A nanobody against a ParE-like toxin, swap by swap

The target is a bacterial protein containing a ParE-like toxin domain, and the chain used here may be just one domain of it.

Target sequence: MIYKTTPEFWEYYRRLPRDIQRRVDKQFQLLKQNPNHPSLMFKKTRRSNYWSARVNDDYRAIAIQDGQVFTWVWIGKHGEYDRRI

The site is mostly helical, with a short loop and a little strand. The binder is a nanobody of 124 residues.

Starting design: QVQLVESGGGLVQPGGSLRLSCAASGFTLDDYEMNWVRQPPGKGLEWVSAISLHGVFIYYADSVEGRFTIIRDNDKKMVYLQMTSLKTEDTAVYYCARVEGGLYFGPFTVVEPEGQGTQVTVSS

Predicted complex (target, then binder):
């Protein structure tokens, strides 16, 4: 599994509070080790090739899958996540 | 007191390699995104690379992608820039810089460096 990020993802990441940034990094370390870890809720969405991962109750991240490459394109609050899937 | 001390620069031929070090003290390194920025002779600061708080996300300027590798070791309070396939246009003073979260920053925004930097000279 190969992970990439977009410049837009970095804009969203930099806007996050520091404690959320720390949680994101920890969750993505888990994702690299065990994508099936239950706290991640790493799963396909209803939109084709879109995947989501849980950061905490309030924050989600979105990736687009192309083959074995997952490109992380967004991270933000749950309300905005609902509009993007 | 906050300190960032860069080292490992030098004179190298085109195609060569160097590893820069950034020693951090006076703050909790793993609370900050870290960047490398550089200042070529007679020019302003250029953004080079960013690494997230625990190193999960990494981003590079197009001009260095595939040649440079940013690394952090939060336990040792160190950030590194492994440079390979060096070109004359990589000649610059290199600085590490810390980036505060929760502020509105574009991905290529250059943050003012806090250290003295380390000179890298690529010359045939």
């Amino acid at each position: 599994m190969i992970y990439k990020t977009t410049p837009e993802f970095w804009e969203y990441y930099r806007r996050l509070p520091r404690d959320i940034q720390r949680r994101v990094d920890k969750q993505f370390q888990l994702l690299k080790q065990n994508p099936n870890h239950p706290s991640l809720m790493f799963k396909k969405t209803r939109r084709s090739n879109y995947w989501s991962a849980r950061v905490n109750d309030d924050y989600r991240a979105i990736a687009i899958q192309d083959g074995q490459v997952f490109t992380w394109v967004w991270i933000g609050k749950h309300g905005e996540y609902d509009r993007r899937i | 007191q906050v300190q960032l001390v860069e080292s490992g620069g030098g004179l190298v031929q085109p195609g060569g390699s160097l590893r820069l070090s950034c020693a951090a003290s006076g703050f909790t390194l793993d609370d900050y995104e870290m960047n490398w920025v550089r200042q070529p002779p007679g020019k302003g600061l250029e953004w080079v690379s960013a690494i997230s708080l625990h190193g999960v996300f990494i981003y590079y300027a197009d001009s260095v992608e595939g040649r440079f590798t940013i690394i952090r070791d939060n336990d040792k309070k160190m950030v590194y820039l492994q440079m390979t396939s060096l070109k004359t246009e990589d000649t610059a003073v290199y600085y590490c810089a810390r980036v505060e979260g929760g502020l509105y920053f574009g991905p290529f925004t250059v943050v003012e460096p806090e250290g003295q930097g380390t000179q890298v000279t690529v010359s045939s």

Numbering runs sequentially along each chain and follows no antibody scheme. The target's site offers aromatic residues (including F9, W10, Y13 and F28), arginines (R14, R15, R18 and R22) and the acids E11 and D25. At each step, a variant with one or two swaps in the binder is compared with the reference, the best design so far. All structures and outcomes here are computed, and none has been measured.

We begin with F108→W, at a phenylalanine that only grazes the target's R14. Carrying this swap, the nanobody is predicted to bind worse than the reference. The variant has no reliable modelled pose, and so slight an original contact does not explain the loss. F108 stays.

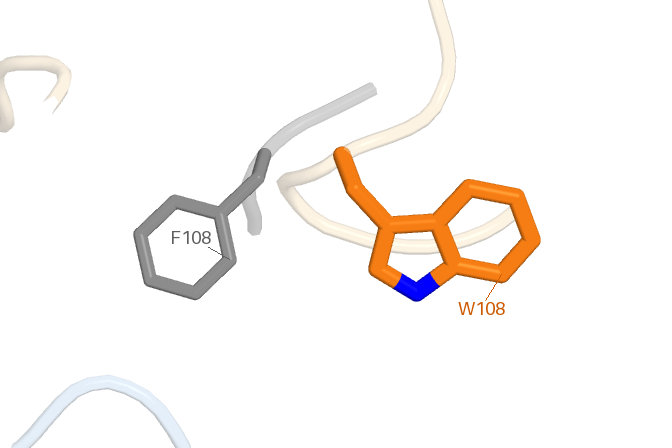
F108→W, with the old side chain in gray and the new one in orange; target residues, blue in close-ups, are too distant to be drawn here. The close-ups each come from a single predicted structure, whose polar contacts are dashed; the discussion ignores those that don't recur across predictions.

The next step pairs F57→Y with G106→L. The binder's F57 sits among the target's T5, F9, W10, Y13, V24 and F28, while G106 makes a backbone hydrogen bond to the target's R14. The computed verdict is strongly detrimental, and the pair is dropped. No dependable complex emerges. A hydroxyl in a largely nonpolar pocket could be costly, as could bulk in place of glycine, but this step cannot separate the two.

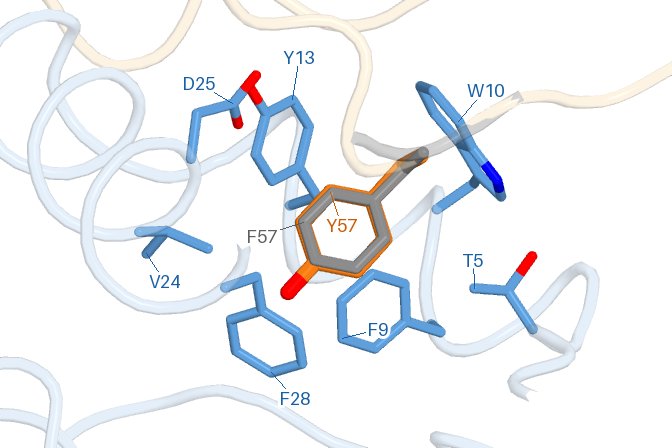
F57→Y, laid onto the reference pose, with target residues including F9, W10, Y13 and F28.

D31→Q changes an aspartate that rests against the target's R18 and forms a salt bridge with its R22. Versus the reference, the variant is predicted to be much the weaker binder, so D31 remains. The new contacts are uncertain. Glutamine can form hydrogen bonds but has no charge, which suggests that these arginines favor an acidic partner.

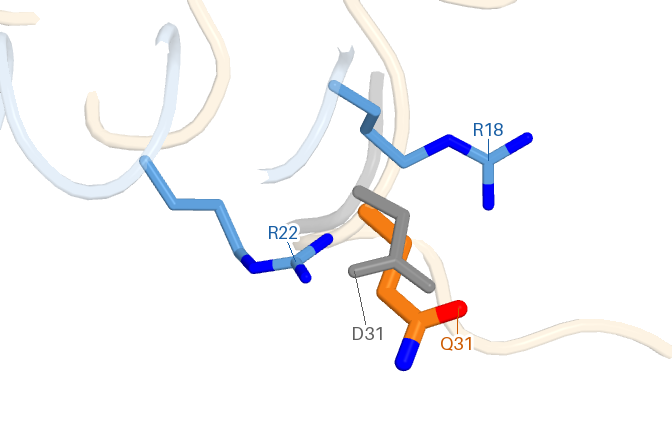
D31→Q beside the target's R18 and R22.

Now consider E33→F with F105→Y. The binder's E33 lies against the target's W10 and R14 and forms a salt bridge with the latter, while F105 only brushes the target's E11 and R14. On this target the pair is a probable impairment, and a large one, so the reference stands. The variant cannot be placed with confidence. The lost salt bridge is a plausible cause, although two things have changed at once.

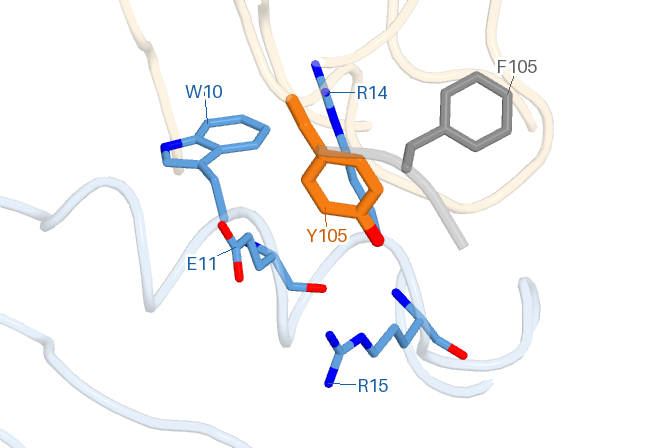
F105→Y, laid onto the reference pose, with the target's W10, E11, R14 and R15.

The following step makes only E33→F, replacing the same partner of the target's W10 and R14. Taken on its own, it is predicted to disfavor binding strongly, and E33 is kept. Again there is no trustworthy pose. This swap is enough for a large loss without any change at position 105, probably because a bulky, neutral ring cannot replace a carboxylate beside arginine.

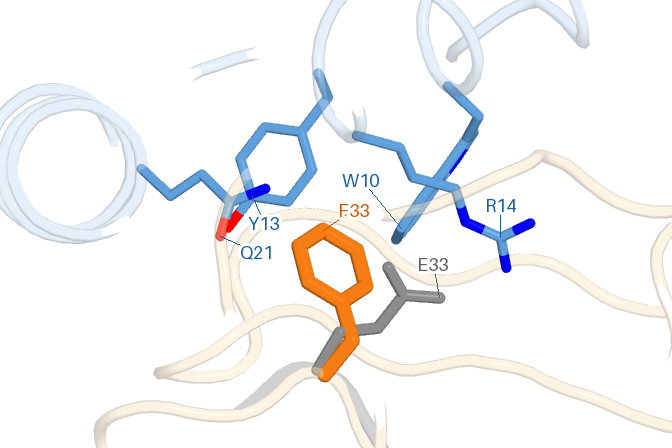
E33→F, laid onto the reference pose, with the target's W10, Y13, R14 and Q21.

L53→D alters a leucine that nestles against the target's Y13, Q21 and R22, with a backbone hydrogen bond to its D25. With aspartate here, the nanobody is expected to bind far worse, and the swap is discarded. Its placement is unresolved, but aspartate likely gives up nonpolar packing and brings a negative charge near the target's D25. A nearby arginine does not by itself make a position suit an acid.

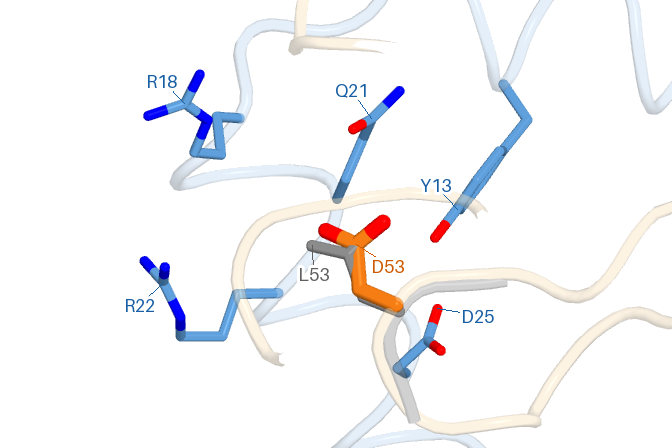
L53→D, laid onto the reference pose, with the target's Y13, R18, Q21, R22 and D25.

I58→T concerns a residue in only marginal contact with the target's T5 and W10. The predicted verdict is detrimental, so isoleucine stays. No firm pose is available, and the old contacts say little about why.

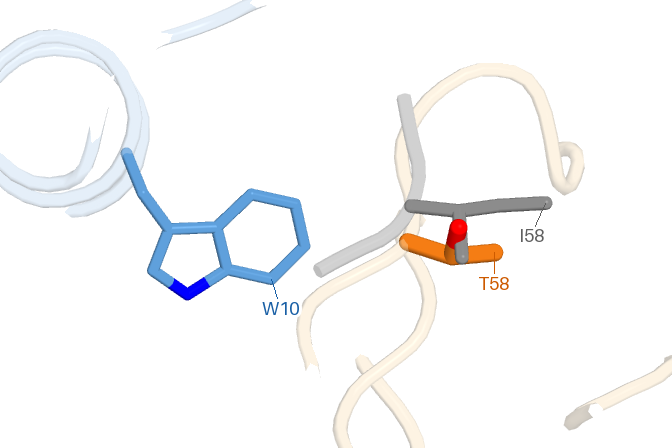
I58→T near the target's W10.

N35→D and S52→W come together. The binder's N35 scarcely reaches the target's R14, whereas S52 tucks against the target's W10 and Y13 and hydrogen bonds to its D25. Compared with the reference, the variant is modelled as a far weaker binder, and neither swap is kept. Its geometry is uncertain. Tryptophan may crowd a space suited to serine and forfeit the hydrogen bond, though the new aspartate could also contribute.

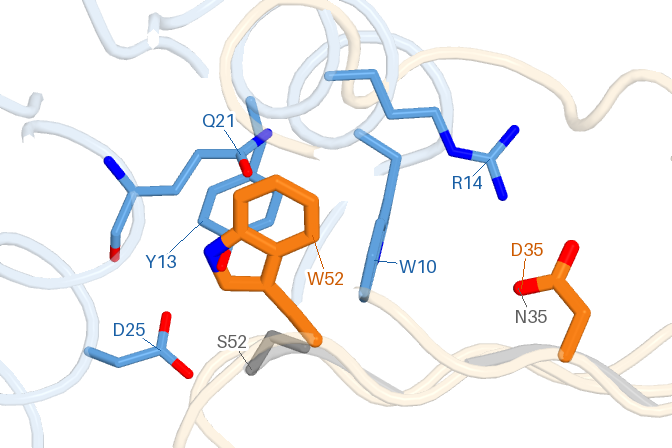
S52→W and N35→D, laid onto the reference pose, with the target's W10, Y13, R14, Q21 and D25.

G102→M adds a side chain where the binder's backbone hydrogen bonds to the backbone of the target's R14 and L16. The prediction on this target is an impairment, and glycine is retained. The new contacts cannot be read reliably. A reasonable inference is that glycine's small size and flexibility let the two backbones approach closely.

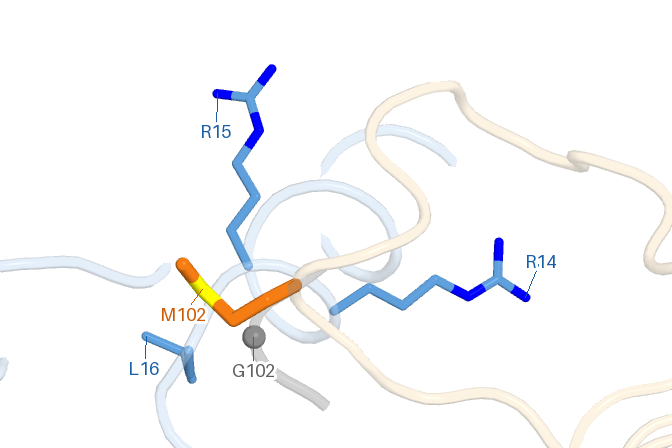
G102→M with the target's R14, R15 and L16.

F57→Y now returns alone, in the pocket lined by the target's T5, F9, W10, Y13, V24 and F28. By itself, it is computed to disfavor binding strongly, so F57 stays. The variant finds no convincing pose. Tyrosine differs from phenylalanine only by a hydroxyl, so the pocket probably lacks either the room or a polar partner for that group.

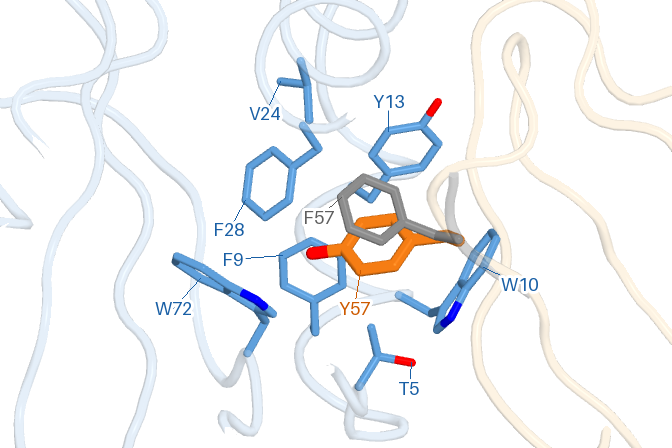
F57→Y, laid onto the reference pose, with target residues including F9, Y13, V24, F28 and W72.

The next step combines E33→M, at the salt bridge to the target's R14, with F57→L, in that same aromatic pocket. Carrying both, the nanobody is predicted to bind worse, and the reference is unchanged. No secure pose results, yet the loss is milder than with E33→F or F57→Y alone. Perhaps flexible methionine and nonpolar leucine are easier to accommodate, even without the original charge and ring.

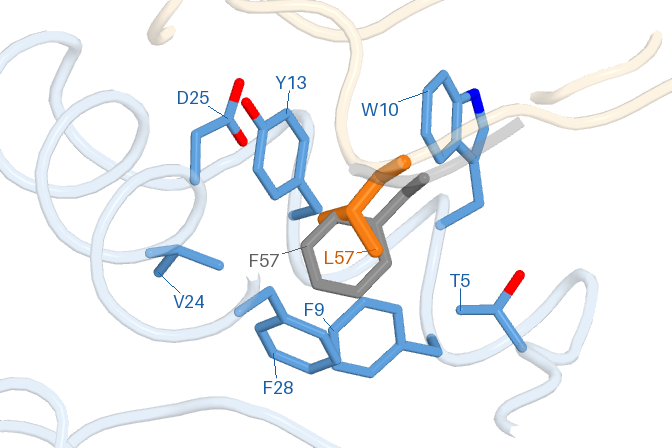
F57→L among target residues including F9, W10, Y13, V24 and F28.

Y104→R and F105→Y change neighboring binder residues. Y104 leans on the target's R15, and F105 lightly touches the target's E11 and R14. The computed verdict is beneficial, and this variant becomes the reference. R104 still lies against the target's R15, despite their like charges, and Y105 now packs against the target's R14. That fuller contact may outweigh any repulsion, but neither swap is tested alone, so the credit belongs to the pair.

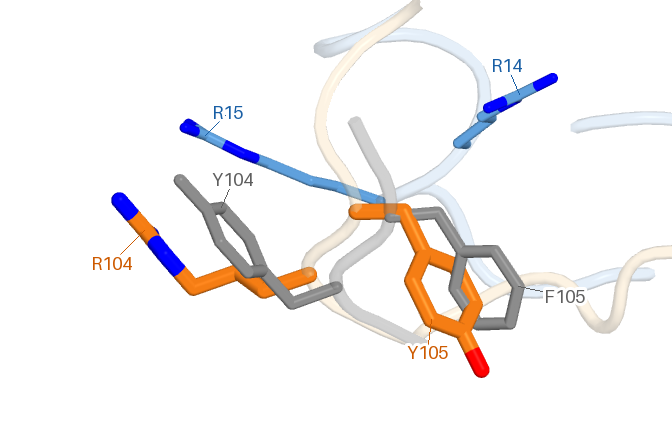
Y104→R and F105→Y with the target's R14 and R15.

On this background come E33→V and Y59→M. E33 contacts the target's W10 and pairs with its R14, and Y59 lies against the target's P7 and W10. Versus the new reference, the variant is expected to be far weaker and is set aside. Its contacts are undetermined. Losing the salt bridge fits the other results at position 33, although removing the tyrosine ring may matter too.

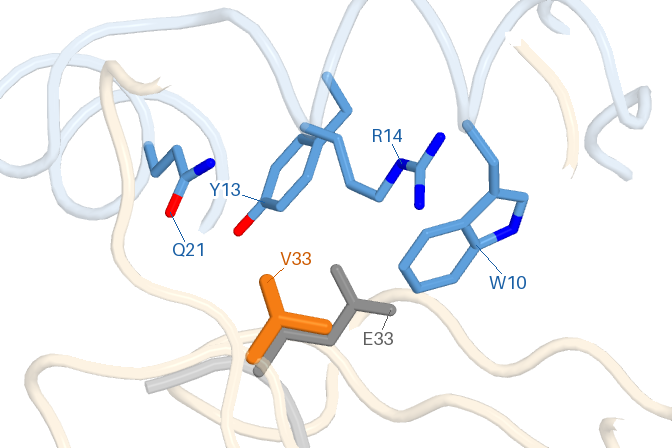
E33→V with the target's W10, Y13, R14 and Q21.

R104→W replaces the binder arginine that sits against the target's positively charged R15. On this target the swap is a large predicted impairment, so R104 is carried forward. There is no reliable pose, and the old contacts do not explain the result, since removing a like charge might have been expected to help. As tyrosine and arginine are both accommodated here, the broad indole ring may simply fit poorly.

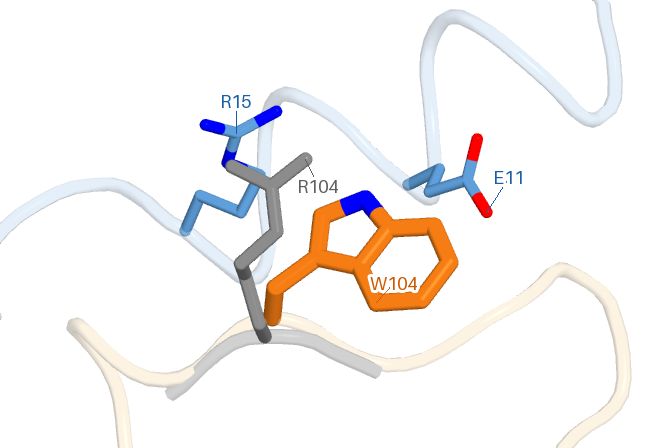
R104→W with the target's E11 and R15.

F57→D with G102→Y changes both the ring in the target's aromatic pocket and the glycine bonded to the backbone of the target's R14 and L16. Taken together, the swaps are predicted to disfavor binding strongly, and both are dropped. The complex is poorly defined. Burying a charge and crowding a backbone contact are both plausible causes, in line with earlier steps at these positions.

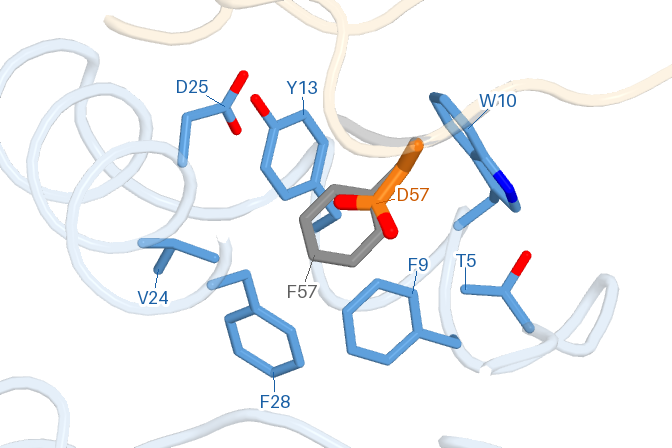
F57→D, laid onto the reference pose, with target residues including F9, W10, Y13, D25 and F28.

H54→L changes a histidine that lies against the target's R22 and D25, with a backbone hydrogen bond to the latter. Carrying leucine, the nanobody is predicted to bind far better, and it becomes the reference. L54 keeps the hydrogen bond and packs against the target's D25 and K26, while the binder's F57 gains a contact with that same aspartate. Leucine may fit the nonpolar stems of these helix side chains better, letting the surrounding loop settle.

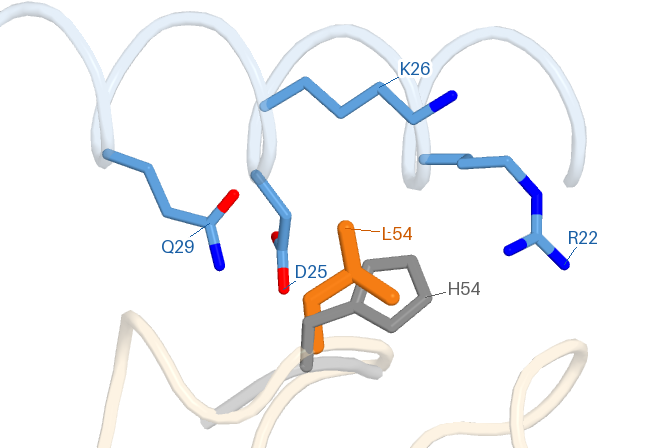
H54→L with the target's R22, D25, K26 and Q29.

The best design of the series therefore carries H54→L, Y104→R and F105→Y. It ranks far above the start in predicted binding, and its modelled interface is moderately confident.

Final design: QVQLVESGGGLVQPGGSLRLSCAASGFTLDDYEMNWVRQPPGKGLEWVSAISLLGVFIYYADSVEGRFTIIRDNDKKMVYLQMTSLKTEDTAVYYCARVEGGLRYGPFTVVEPEGQGTQVTVSS

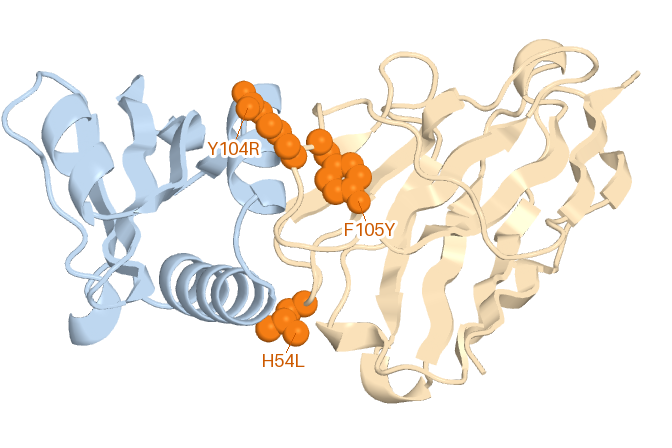
The whole final complex, with the target in pale blue, the binder in pale orange and the side chains that differ from the start as orange spheres.

For this target, the predictions favor a binder with phenylalanine at 57 in the aromatic pocket, and acids at 31 and 33 to meet the target's R22 and R14. Near the target's D25, they favor leucines at binder positions 53 and 54 and, less certainly, a small hydrogen-bonding residue at 52. Along the target's R14 to L16, they favor glycine at binder position 102, with arginine and tyrosine together at 104 and 105. They argue against a polar group at 57, neutral replacements for the two acids, aspartate at 53, bulk at 102 and tryptophan at 104. Even the binder's I58 and F108, which make little contact at the start, are preferred to the replacements tried.